# Tuning a nanobody interface against a Gimesia glycosyl transferase

The starting design is a 124-residue nanobody (VHH) that sits against a family 2 glycosyl transferase from Gimesia, chiefly through its CDR3 loop. All structures here are computer models, and the effects on binding are predicted from them rather than measured.

Target sequence: MKELCIIVVSWNRPHFLQQTLASIQLKREGLETETYVVDNGSDQDTQTVIRNTDWLTGYLLLDRNYGINAALERILPVDYVNRFSHILISDADMVYQRPFSLAINLLRHYSNFGAVSYQHSPEHIALGEFEDGPETWQRKQSERGCSLILETTRLEQMRPLPIDNLKDFDWWVCRDSPHSLQSRGEQIAVLPGGAHHLGWRNGDSTWQTSETPEFESYKR

Starting nanobody: QVQLVETGGGLVQPGGSLRLSCTASGFTINDYYMNWVRQAPGKGLEWLSLISKDSSEISYADSVKGRFTISRDNAKNTLYLQMNSLQPDDTAVYFCARSDYALKGFFGRFLDHWGQGTQVTVSS

Structure prediction before any mutation:
Amino acid sequence: MKELCIIVVSWNRPHFLQQTLASIQLKREGLETETYVVDNGSDQDTQTVIRNTDWLTGYLLLDRNYGINAALERILPVDYVNRFSHILISDADMVYQRPFSLAINLLRHYSNFGAVSYQHSPEHIALGEFEDGPETWQRKQSERGCSLILETTRLEQMRPLPIDNLKDFDWWVCRDSPHSLQSRGEQIAVLPGGAHHLGWRNGDSTWQTSETPEFESYKR
Amino acid sequence: QVQLVETGGGLVQPGGSLRLSCTASGFTINDYYMNWVRQAPGKGLEWLSLISKDSSEISYADSVKGRFTISRDNAKNTLYLQMNSLQPDDTAVYFCARSDYALKGFFGRFLDHWGQGTQVTVSS
Repeated sequence: MKELCIIVVSWNRPHFLQQTLASIQLKREGLETETYVVDNGSDQDTQTVIRNTDWLTGYLLLDRNYGINAALERILPVDYVNRFSHILISDADMVYQRPFSLAINLLRHYSNFGAVSYQHSPEHIALGEFEDGPETWQRKQSERGCSLILETTRLEQMRPLPIDNLKDFDWWVCRDSPHSLQSRGEQIAVLPGGAHHLGWRNGDSTWQTSETPEFESYKR
Repeated sequence: QVQLVETGGGLVQPGGSLRLSCTASGFTINDYYMNWVRQAPGKGLEWLSLISKDSSEISYADSVKGRFTISRDNAKNTLYLQMNSLQPDDTAVYFCARSDYALKGFFGRFLDHWGQGTQVTVSS
């Protein structure tokens, strides 16, 4: 059984994707991993980044944007629960600064956390801080879904994901699934500074706005 | 009726070569990505290779990269797999399959039509 299945959900932004994949290649060091990209119908420049990233275990290039839930349901290996202990679901604009082993170790040692995030968003209120090794973590009820690490069995309990996109992936995991973290009395552990979020402006994600300089560059 | 039929399997010694063919009927392969997949005895399915509609994009599994070559002849409605440097662990049933999407790795629900397979046995 390998330790970490890594899934990156991609839509345009070839330069962000390239940095994200490079950081993943570094921060997975010391773990037995497989890395997959599901591409939600990107332009040719983005698809070229994916095809040229020869260390990827696999990828799937979709014909249009189906949203994150439908993309995840398409890329997840049929037997991933028996092949991996943990899974990372990542957006394509995250430059990871800390090893993924920190999240896996935390989830193995603490029963009250159902997931880890390397993204800190101020609109998701921290309930407290705690120390684990050299790191200071935050406890939260919810966090944005741009970097979530959890046990494969926990994700499987929340599938099928709502492929009609009526429920956001992060709220599905944290609140809205009948098996959500909140329904089980579990929290999310957040590592502030775990990743640099390239597509983050003015306290919000720039994932789908054409007003960011990086977004305009990728459209060309 | 949509059909894919694989041929060219057989018994070969280690280090040998085989060329598999996959002929389509009931549809034209021109509009599809074409794939090779294998299943070794008692094992799961393993994706091997994909080729794009115009052959401009080709991908391989690491296990066969450098030894196997995928090609297509759209005029003959036929897909090929040239297999070189065969070893005993290449023993499997080999399937061709079509998909609407470019992919690398096994995503079985996106391989929507399959052949019945051809046996390749590598044994001294």

Residues are numbered sequentially along each chain, not by an antibody scheme. CDR3 runs beside a target strand, with binder A102 and K104 making backbone hydrogen bonds to target L61 and Y59, respectively. Binder Y101 lies across target L60, L62 and D63 and hydrogen-bonds to target Y66. Binder L103 and F110 also rest on target L60, while binder F107 covers target Y36, Y59 and I75. In CDR2, E57 forms a salt bridge with target R51.

Every substitution is in the binder. Each mutant is built on the running best and compared with it, beginning with this design.

## 1. I58T/F106L/F107I

The I58T/F106L/F107I mutant ranks far higher than the start and becomes the running best. The pose shifts: whereas F106 had no stable contact, L106 settles onto target Y36, Y59, L60 and I75, largely the patch that F107 covered. I107 only grazes target P77 and V78, and binder position 58 has no lasting contact before or after.

Leucine's fit on this hydrophobic patch may outweigh the loss of hydrogen bonds to target Y66 and L56, although the substitutions cannot be credited separately.

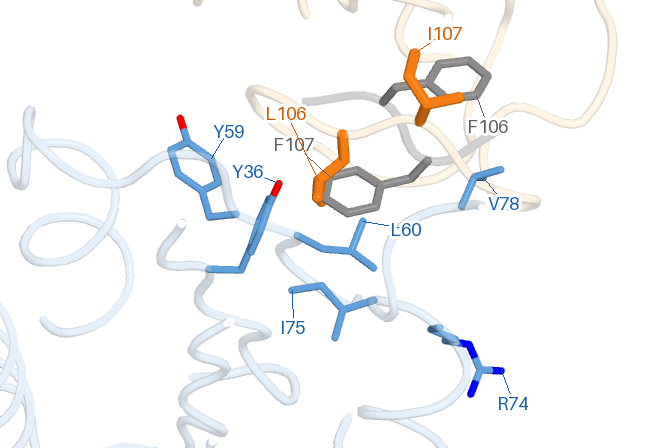
F107I and F106L, with old side chains in gray and new ones in orange, beside target Y36, Y59, L60, I75 and V78 in blue. These views use one predicted model apiece and draw its polar contacts as dashes; the description keeps to bonds found in a majority of the models.

## 2. A102G/L106F/F110G

Combining A102G/L106F/F110G gives a large predicted loss. G102 keeps the backbone bond to target L61 but lacks the methyl group that packed there. F106 reaches target L60 and I75 without Y36 or Y59, and G110 gives up target L60 and R74. Binder Y101 picks up target R74, but the thinner packing overall, perhaps with added flexibility from the glycines, is a likely cause.

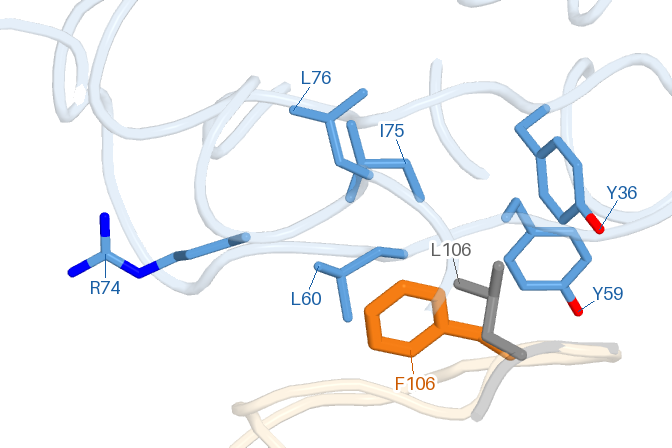
L106F among target Y36, Y59, L60 and I75.

## 3. G105I

With G105I, the nanobody is expected to be a much weaker binder. G105 only brushes target Y36, T57 and G58, yet the mutant cannot be placed reliably on the target. Glycine may allow a close approach or a backbone turn that the bulky, β-branched isoleucine cannot manage.

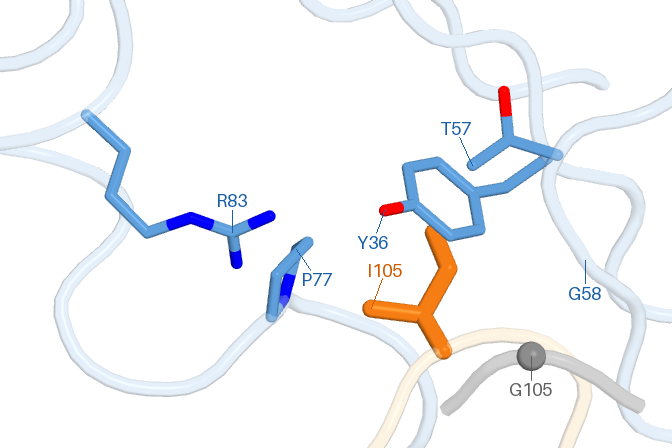
G105I laid onto the running best's pose, near target Y36, T57 and G58.

## 4. L103K

L103K ranks far lower than the running best. Leucine rests against target L60, whereas the lysine mutant has no dependable pose. A charged group is probably a poor replacement at this nonpolar contact, since burying it means stripping away its water.

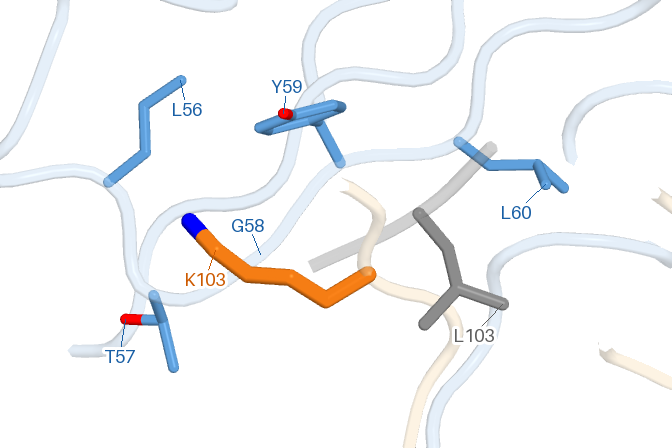
L103K beside target G58, Y59 and L60.

## 5. L106W

A large predicted loss follows from L106W. Leucine fits against target Y36, Y59, L60 and I75, but with tryptophan the modelled complex becomes uncertain. Both side chains are hydrophobic, so the likely difficulty is the size and rigid shape of the indole ring.

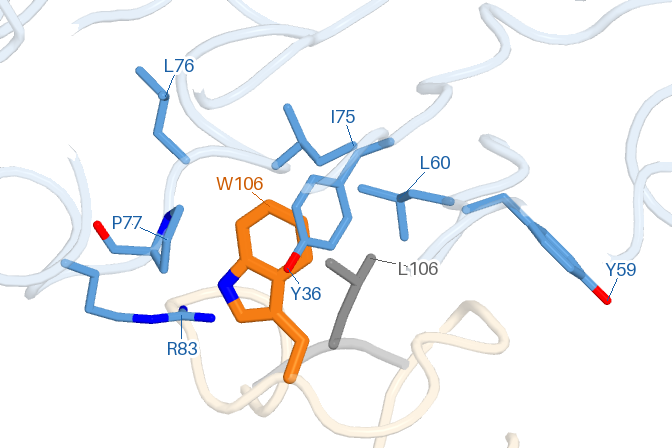
L106W with target Y36, Y59, L60, I75 and P77.

## 6. I107F

Restoring phenylalanine through I107F ranks lower. The light contact of I107 with target P77 and V78 disappears, and the ring finds no lasting partner. Binder R109 gains hydrogen bonds to the backbone of target R74 and L76 and packs against target V78, so the contacts do not readily explain the decline.

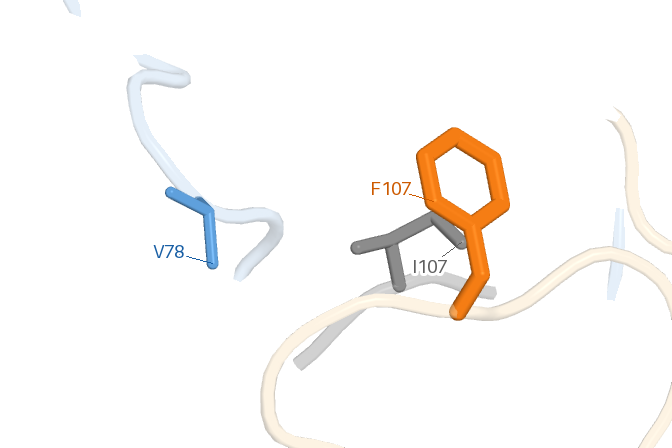
I107F next to target V78.

## 7. E57S/A102M/L106W

The E57S/A102M/L106W mutant is expected to be a far weaker binder. No trustworthy pose emerges. Serine removes the charge that paired with target R51, and methionine adds bulk where alanine met target L61. Because L106W alone already causes a large predicted loss, little can be concluded about its companions.

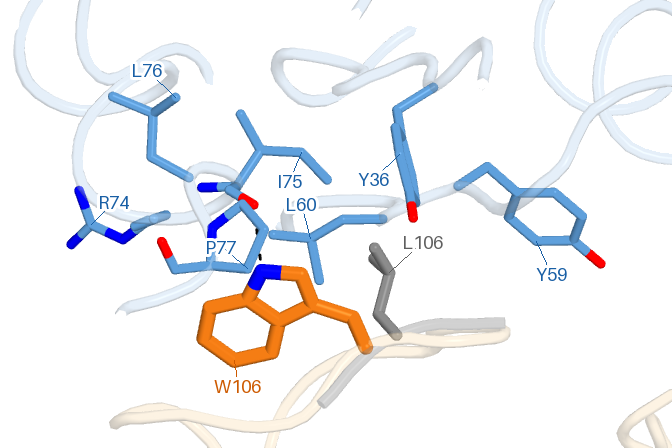
L106W amid target Y36, Y59, L60, R74 and I75.

## 8. S59Y/G108R/F110L

Together, S59Y/G108R/F110L bring a large predicted loss. In the running best, binder S59 and G108 skim target Y59 and V78, respectively, and binder F110 lies on target L60 and R74. The mutant's placement is unresolved. Crowding at the two formerly small positions is plausible, but no single substitution can be blamed.

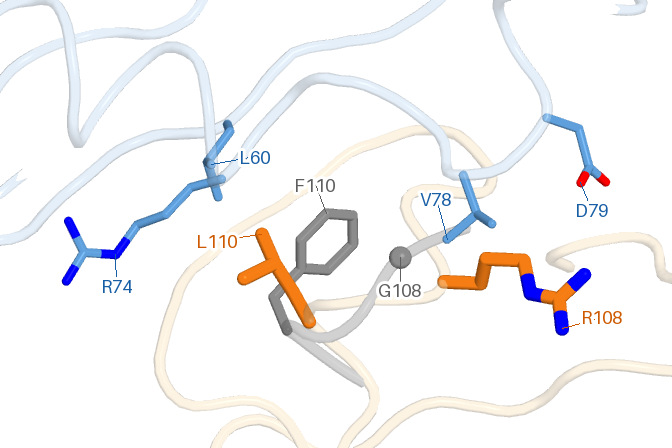
F110L and G108R with target L60, R74, V78 and D79.

## 9. S52E

S52E ranks higher and is carried forward into the running best. Serine at this CDR2 position had no regular partner, while the longer, negatively charged glutamate forms a salt bridge with target R51. That pairing probably accounts for the predicted gain. Elsewhere, binder K104 gains contact with target G58, and binder F110 loses target R74.

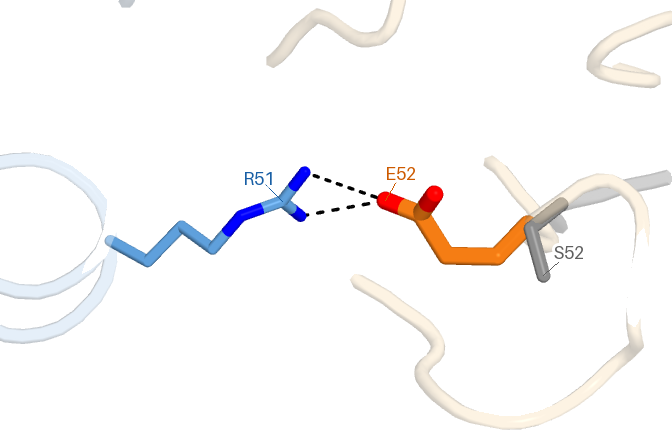
S52E beside target R51.

## 10. F110A

F110A yields a predicted gain, making this mutant the running best. Alanine still touches target L60, so the ring is unnecessary for that contact. Binder Y101 recovers its hydrogen bond to target Y66, and binder I107 now packs against target V78 and pairs with its backbone, although binder K104 loses target G58. Removing bulk may let the rest of CDR3 seat more closely.

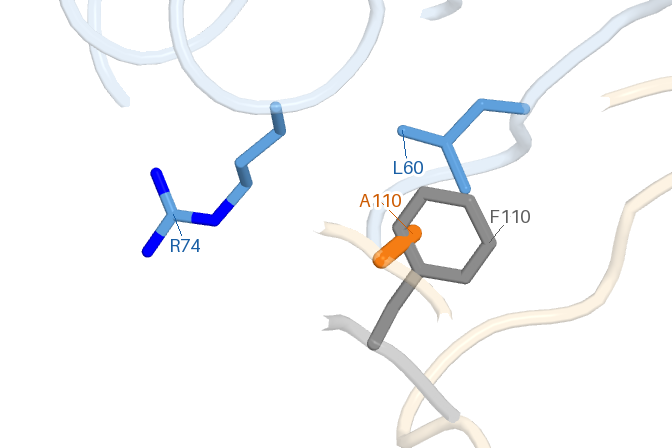
F110A near target L60 and R74.

## 11. E57W

The E57W mutant is expected to be a weaker binder. In the running best, E57 no longer has a persistent contact, and tryptophan adds packing against target R51. The added contact does not explain the result, but losing a negative charge near that arginine may cost more than the ring returns.

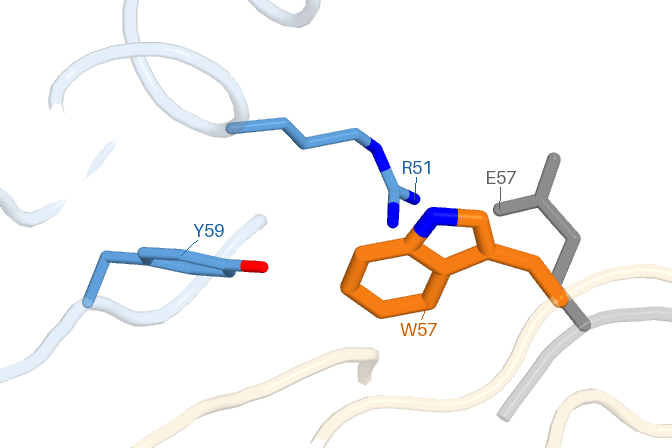
E57W with target R51 and Y59.

## 12. L103I/K104R/L106F

The combination L103I/K104R/L106F ranks far lower. Where L103 sat firmly on target L60, I103 only grazes target Y59 and L60. R104 preserves the backbone bond and packing with target Y59, and F106 meets target Y36, L60 and I75 just as leucine does in the running best. Looser packing at binder 103 is the visible change, though its share of the loss is not isolated.

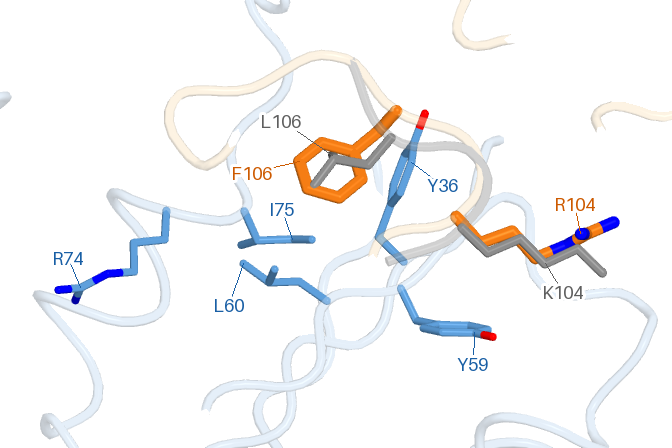
L106F and K104R against target Y36, Y59, L60 and I75.

## 13. Y101P

Y101P produces a large predicted loss. Tyrosine spans target L60, L62, D63 and R74 and hydrogen-bonds to target Y66, while the proline mutant lacks a credible pose. Proline removes both the aromatic ring and its hydroxyl. It may also distort the backbone just before binder A102 pairs with the target strand.

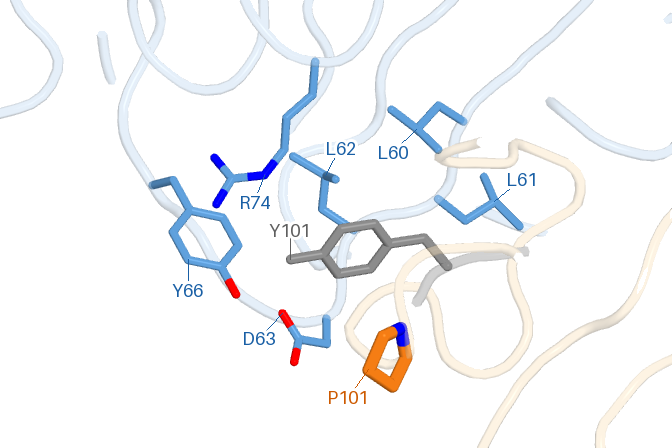
Y101P laid onto the running best's pose, with target L60, L62, D63, Y66 and R74.

## 14. K104W

With K104W, the design ranks lower. Tryptophan retains the backbone bond and packing with target Y59 and extends onto target T57 and G58. However, the salt bridge between binder E52 and target R51 is lost, suggesting that the extra local packing comes at the expense of a more useful interaction.

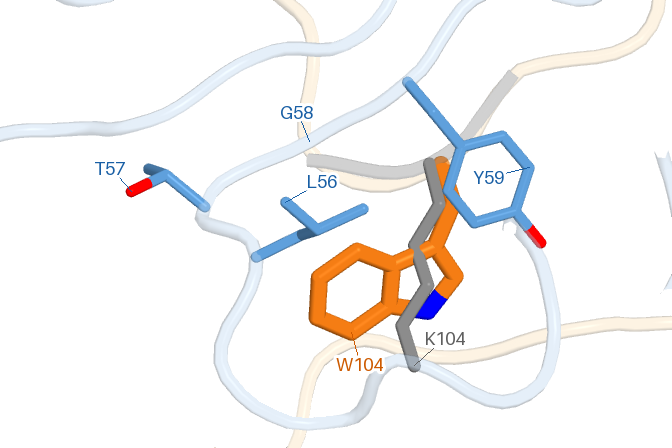
K104W alongside target T57, G58 and Y59.

## 15. I107L

I107L is expected to make a much weaker binder. Isoleucine packs against target V78 and shares a backbone hydrogen bond with it, whereas leucine keeps only a glancing contact. The two are isomers, which points to shape: β-branching favors an extended backbone and may hold this segment in position for the bond.

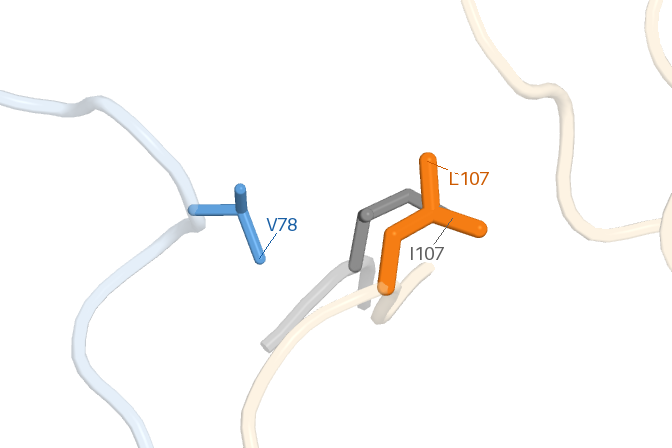
I107L next to target V78.

## 16. Y101M/L103F/L106W

A large predicted loss accompanies Y101M/L103F/L106W. All three replaced residues touch target L60, and the mutant cannot be positioned with confidence. Methionine lacks tyrosine's ring and hydroxyl, and the other substitutions add bulk. L106W, unfavorable by itself in mutant 5, could be enough to explain the result.

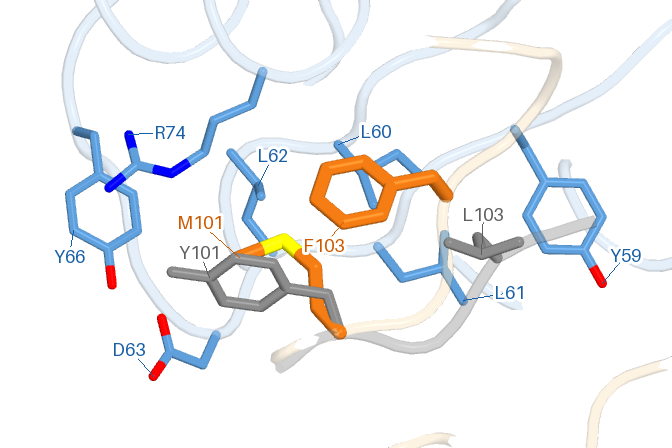
Y101M and L103F laid onto the running best's pose, near target L60, L62, D63 and Y66.

## 17. L103F/L106F/G108Y

The L103F/L106F/G108Y mutant ranks far lower. F103 still meets target L60, but the pose shifts, and F106 leaves target Y36, L60 and I75 for V78. Y108 also lies on target V78, which glycine only skimmed. Binder I107 moves to target Y36, losing its bond and packing with target V78, and binder A102 stops packing against target L61. Together, the larger rings appear to push the loop out of register.

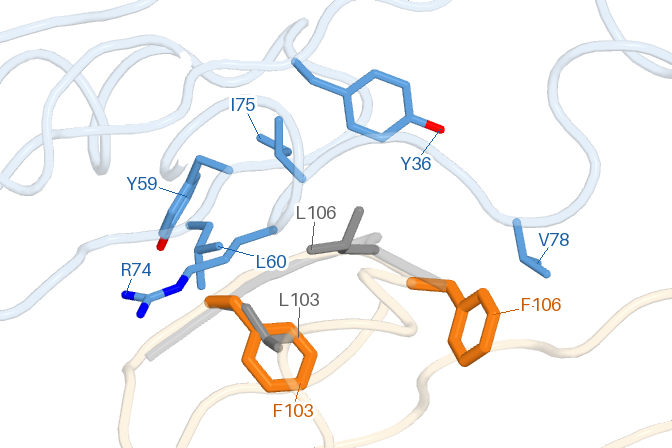
L106F and L103F with target Y36, L60, I75 and V78.

## The best design and what the target wants

Mutant 10 is the best overall. It carries S52E/I58T/F106L/F107I/F110A, ranks far higher than the start and has a confidently predicted interface.

Final nanobody: QVQLVETGGGLVQPGGSLRLSCTASGFTINDYYMNWVRQAPGKGLEWLSLIEKDSSETSYADSVKGRFTISRDNAKNTLYLQMNSLQPDDTAVYFCARSDYALKGLIGRALDHWGQGTQVTVSS

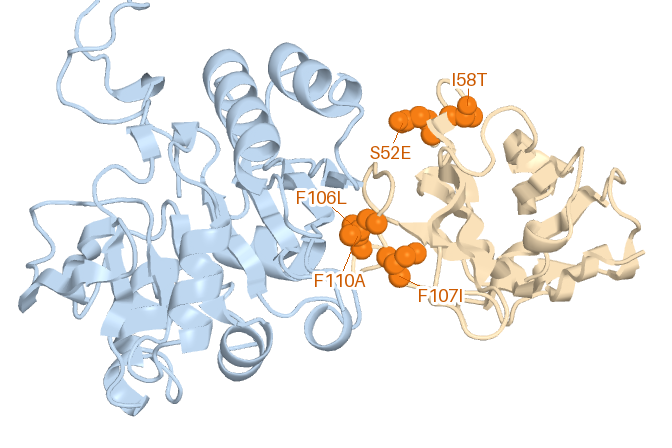
The whole final complex, with the target in pale blue, the binder in pale orange and the side chains that differ from the start as orange spheres.

The predictions favor a CDR3 held by backbone hydrogen bonds, from binder A102, K104 and I107 to target L61, Y59 and V78, respectively. Around this frame, they favor tyrosine at binder 101 for broad packing and a hydrogen bond to target Y66, leucine at 103 against target L60, and leucine at 106 on the patch formed by target Y36, L60 and I75. Binder 107 does best with β-branched isoleucine, and small residues suit 105 (glycine) and 110 (alanine). In CDR2, glutamate at 52 complements target R51.

The single substitutions argue against proline at binder 101, lysine at 103, isoleucine at 105, leucine or phenylalanine at 107, and tryptophan at 57, 104 or 106. Across this surface, the predictions favor closely fitting side chains that preserve the backbone pairing and the salt bridge over larger ones that merely add contact.